# An antibody Fv against a Corallincola dehydratase

The starting design was an antibody Fv that laid its third heavy-chain loop along a strand of 3-hydroxyacyl-ACP dehydratase from Corallincola. All structures and binding outcomes described here were computed, not measured.

Target: MELPTVSDVITSEASVTLQMTIDDALPYFKGHFPNAPILPGVALLNWAEHFAKQYFILNAVFKGVDNLKFQQVVKPCSLLNLSLSYNQEKQSVQFEYTSPEHKHASGRILFTS

Starting design: VH: QVQLVQSGAEVKKPGSSVKVSCKASGGTIRGNLISWVRQAPGQGLEWMGWILVIHGVTNYAQKFQGRVIITADESSNTAYMELNSLKSEDTAVYYCAKNNGKKEGKGIRITESYIDIWGQGTMVTVSS VL: DIVLTQTPLSLPVSLGDQASISCRSSQSLLYRNIGNVLHWYLQKPGQSPKLLIYKASNRASGVPDRFSGSGSGTDFTLKISRVEAEDLGVYFCSQNILYRPMTFGAGTKLELK

Binder residues are marked HC (heavy chain) or LC (light chain) and numbered sequentially along each chain; unmarked residues belong to the target.

In CDR-H3, HC I108 and HC I110 formed backbone hydrogen bonds with T11 and V9. HC H55 hydrogen-bonded to T11, and HC R30 made a salt bridge with E13. On a neighbouring helix, Y55 met HC L52, HC V57 and LC Y99, while the light chain also covered T5 to S7. This design was the first template, meaning the best design so far, from which each variant was made.

## The strand edge and the light-chain loops

The variant combining HC K106D, LC R32S and LC I97L was predicted to bind better and became the template. LC L97 packed against S7, whereas isoleucine had only grazed V6. HC D106 and LC S32 made marginal contacts, and LC N33 gained hydrogen bonds to S7 and Q19 as LC R100 lost its bond to T5. A closer light-chain fit may have helped, but no single mutation could be credited.

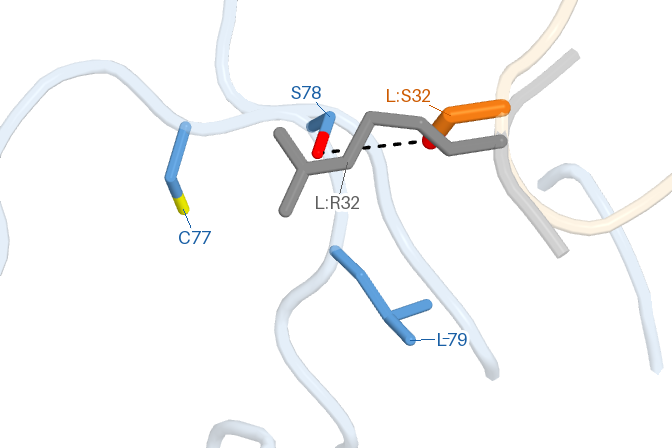
LC R32S near C77, S78 and L79, with the old side chain gray, the new one orange and target residues blue. The close-ups each come from a single predicted structure, whose polar contacts are dashed; some don't hold up in repeat predictions, and the text doesn't count them.

HC D106Y with LC Y99V was predicted to bind far worse, and the Fv could not be placed reliably. HC D106 had merely brushed S12, but LC Y99 had nestled against V6 and F51 and hydrogen-bonded to Q54 and Y55. Valine, lacking both the reach and the hydroxyl, was the likelier cause.

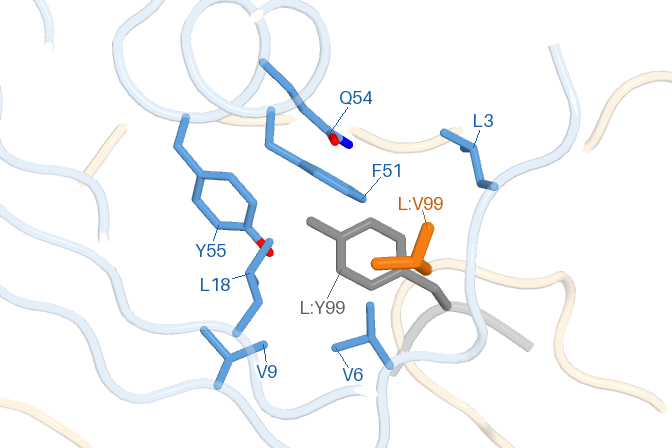
LC Y99V among V6, F51, Q54 and Y55.

Pairing HC L52V with LC Y99W was predicted to destabilize the complex greatly, again leaving its arrangement uncertain. HC L52 had touched T11 and Y55 only lightly. Suspicion therefore fell on tryptophan, which is aromatic but bulkier than tyrosine and cannot reproduce its hydroxyl bonds.

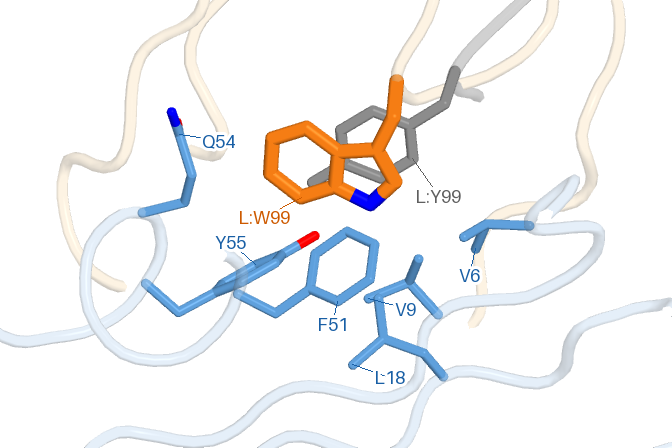
LC Y99W beside V6, F51, Q54 and Y55.

HC G107V and HC E112P were together predicted to stabilize the complex and were carried forward. HC V107 stayed peripheral, while HC P112 rested on S7, where glutamate had held no lasting contact. Both mutations may have stiffened the loop, and one removed a negative charge near D8. Elsewhere, LC L97 settled onto T5, LC L98 onto V6 and HC L52 onto Y55, although LC N33 lost its bond to Q19.

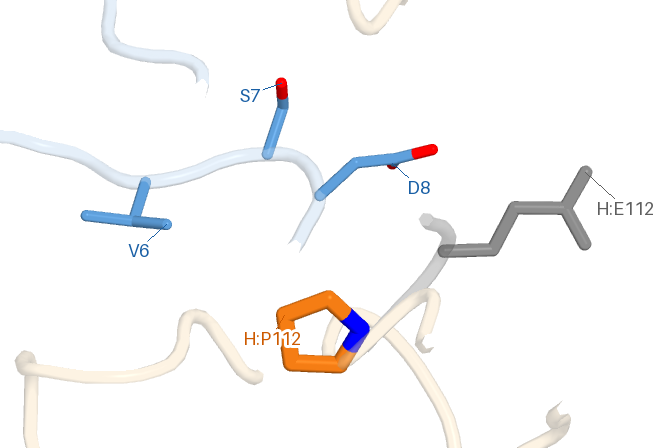
HC E112P near V6, S7 and D8, with the old binder superimposed on the new pose.

## The helix face and its borders

A variant carrying HC L52F and HC D106E was predicted to bind worse. Phenylalanine kept leucine's contact with Y55 and also reached V9 and T11, while HC E106 remained as marginal as the aspartate. The contacts did not explain the decline.

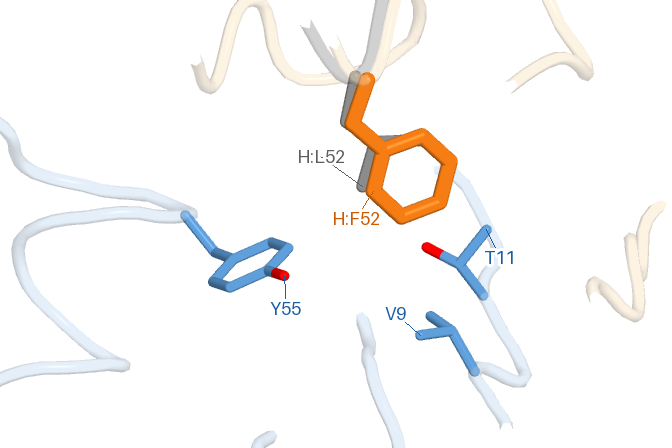
HC L52F beside V9, T11 and Y55.

For HC T28S with HC V57P, the prediction was also worse binding. Neither threonine nor serine engaged the target, and proline lay against Q54 and Y55 as valine had, so no lost contact accounted for the result.

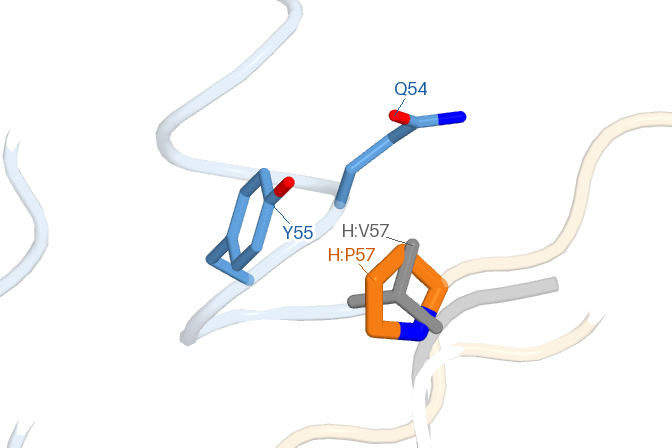
HC V57P next to Q54 and Y55.

HC I54F plus HC I110D was predicted to bind far worse, with no dependable placement on the target. HC I54 had leaned on S12, and HC I110 had paired with the backbone of V9. Aspartate is a poor strand former and may have disrupted that pairing, although crowding by phenylalanine was also possible.

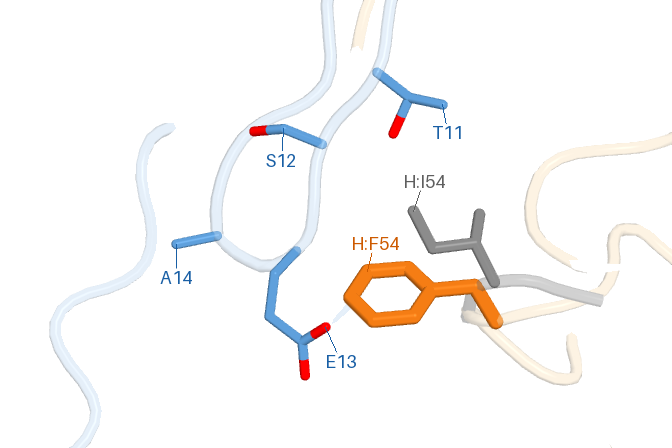
HC I54F near T11, S12 and E13, with the variant superimposed on the template's pose.

In CDR-L3, LC L97E and LC L98I were predicted to destabilize the complex severely. Isoleucine preserved the contact with V6, but glutamate gave up leucine's packing on T5, and LC Y99 lost its packing and hydrogen bond with Q54. A new charge or altered branching may have displaced the loop carrying the tyrosine.

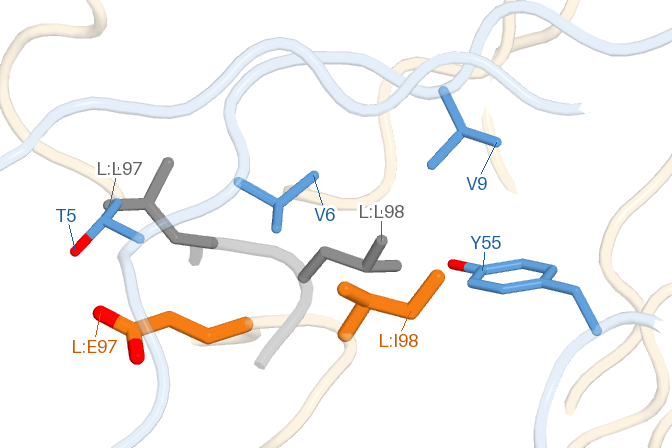
LC L97E and LC L98I with T5, V6, V9 and Y55.

The combination of HC V57S and LC I34F was predicted to bind much worse. Serine retained Q54 but lost Y55, whose ring had offered valine a nonpolar surface. LC F34 still met S7. LC L98 shifted from V6 to V9, and LC Y99 again lost its bond to Q54, suggesting a disturbance beyond the mutated sites.

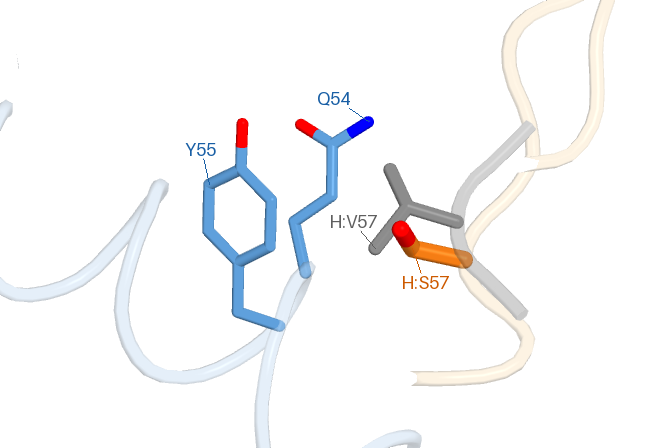
HC V57S beside Q54 and Y55.

With HC V57P, HC G101S and HC S113G, the Fv was predicted to bind worse. Proline kept valine's helix contacts, the other sites stayed off the target, and packing was even gained on D8 and V9. Any cost may have lain in loop conformation, since the contacts revealed none.

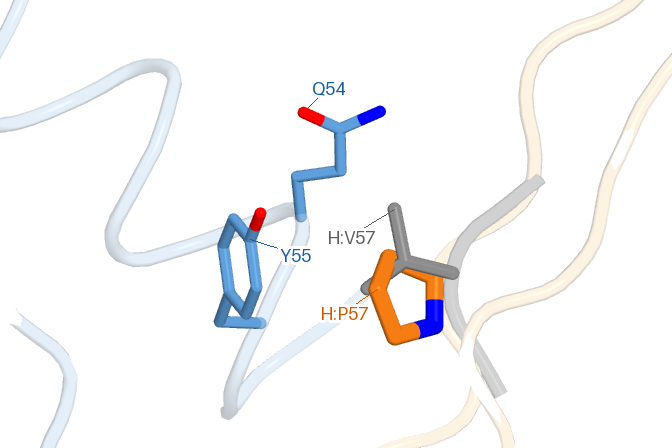
HC V57P with helix residues Q54 and Y55.

## The rim and the supporting loops

Introducing HC G31E and HC N100P was predicted to stabilize the complex, and this variant became the template. Neither position held a steady target contact before or after, though LC R100 gained packing on T5. Replacing glycine and introducing proline both restrict a backbone, so better-ordered loops were a plausible but unproven explanation.

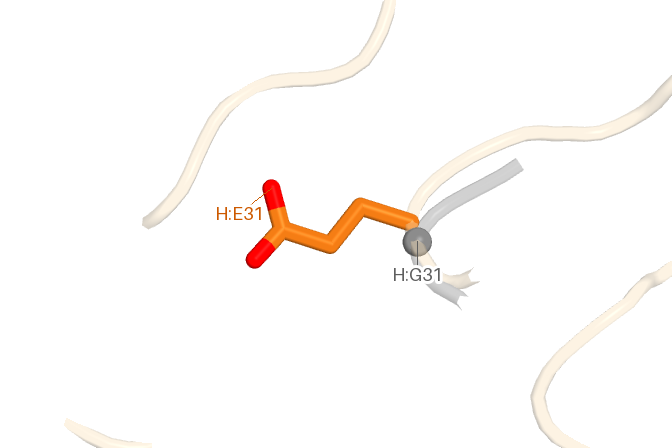
HC G31E, with no target residue near enough to be drawn.

HC R109V, LC S32V and LC R100L gave a variant predicted to bind worse. HC V109 still rested on I10, and LC V32 went beyond serine's glancing contact to pack on T21 and S78, its backbone hydrogen-bonding to T21. However, LC L100 and LC L97 were no longer packed on T5, LC Y31 left T21, and LC N33 moved from L79 to S78. These losses apparently outweighed the gains.

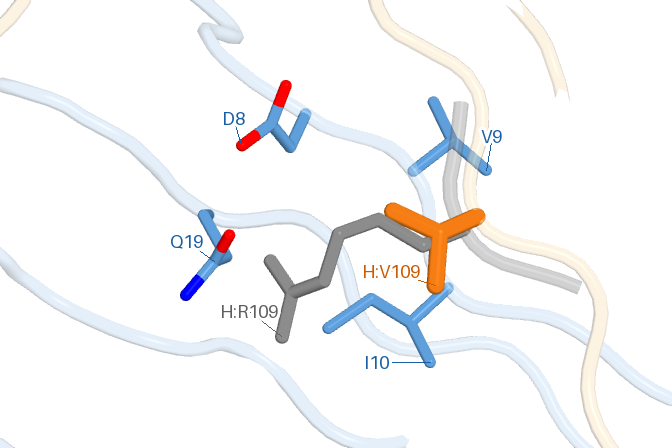
HC R109V near D8, V9, I10 and Q19.

Together, HC I108R, LC Y31R and LC S32D were predicted to destabilize the complex. HC R108 kept the backbone bond to T11, LC R31 kept T21 and added a salt bridge with D23, and LC D32 packed on S78. These contacts did not explain the outcome, although stripping water from new charges can cost more than an exposed salt bridge returns.

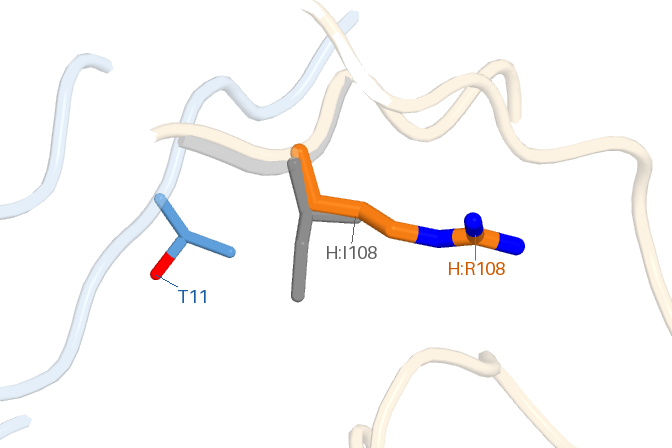
HC I108R beside T11.

HC V57P with LC L30Y was predicted to bind about as well as the template, which was retained. Proline again met Q54 and Y55, and LC Y30, like the leucine, had no stable partner. The earlier declines with this proline may thus have owed something to its companion mutations.

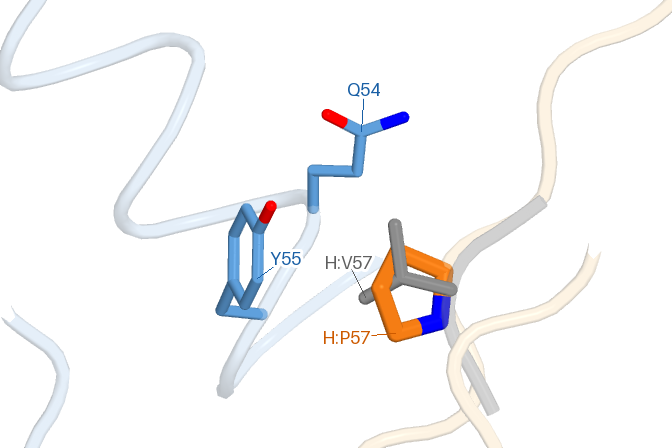
HC V57P alongside Q54 and Y55.

HC G101S with LC I34V left predicted binding essentially unchanged and was not adopted. HC S101 stayed off the target, and valine covered S7 as isoleucine had, suggesting that a smaller branched side chain sufficed. HC P112 gained contact with D8, while LC Y99 lost contact with L3.

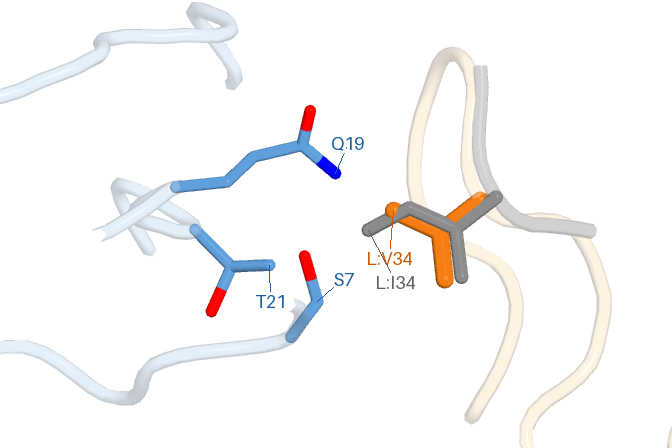
LC I34V near S7, Q19 and T21.

## The assembled interface

The best design carried HC G31E, N100P, K106D, G107V and E112P, together with LC R32S and I97L. It was predicted to bind far better than the starting design, and its interface was modelled with confidence.

Final design: VH: QVQLVQSGAEVKKPGSSVKVSCKASGGTIRENLISWVRQAPGQGLEWMGWILVIHGVTNYAQKFQGRVIITADESSNTAYMELNSLKSEDTAVYYCAKNPGKKEGDVIRITPSYIDIWGQGTMVTVSS VL: DIVLTQTPLSLPVSLGDQASISCRSSQSLLYSNIGNVLHWYLQKPGQSPKLLIYKASNRASGVPDRFSGSGSGTDFTLKISRVEAEDLGVYFCSQNLLYRPMTFGAGTKLELK

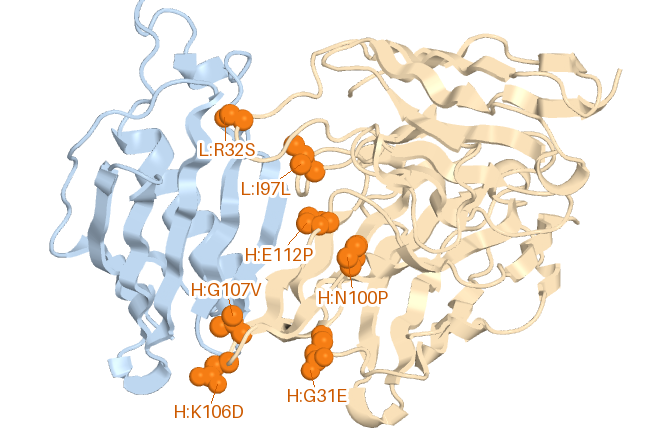
The final complex, with the target pale blue, the binder pale orange and side chains that differ from the start as orange spheres.

The predictions favored a binder that gripped both strand and helix. Along the strand, this meant backbone pairing with V9 and T11 through strand-forming residues such as HC I110 and HC I108, with HC H55 and HC R30 supplying polar bonds to T11 and E13. At the helix, it meant tyrosine at LC 99, bonded to Q54 and Y55, and modest nonpolar side chains at HC 52 and HC 57. Leucines at LC 97 and LC 98, a branched aliphatic residue at LC 34 and LC R100 covered T5 to S7.

Combinations likely to stiffen CDR-H3, including prolines at HC 100 and HC 112, were also favored. Those that replaced LC Y99, put an acid at HC 110 or LC 97, or paired serine at HC 57 with phenylalanine at LC 34 were the ones most to avoid, and extra rim contacts were no guarantee of better predicted binding. Because every variant carried more than one mutation, each single-position preference remained an inference.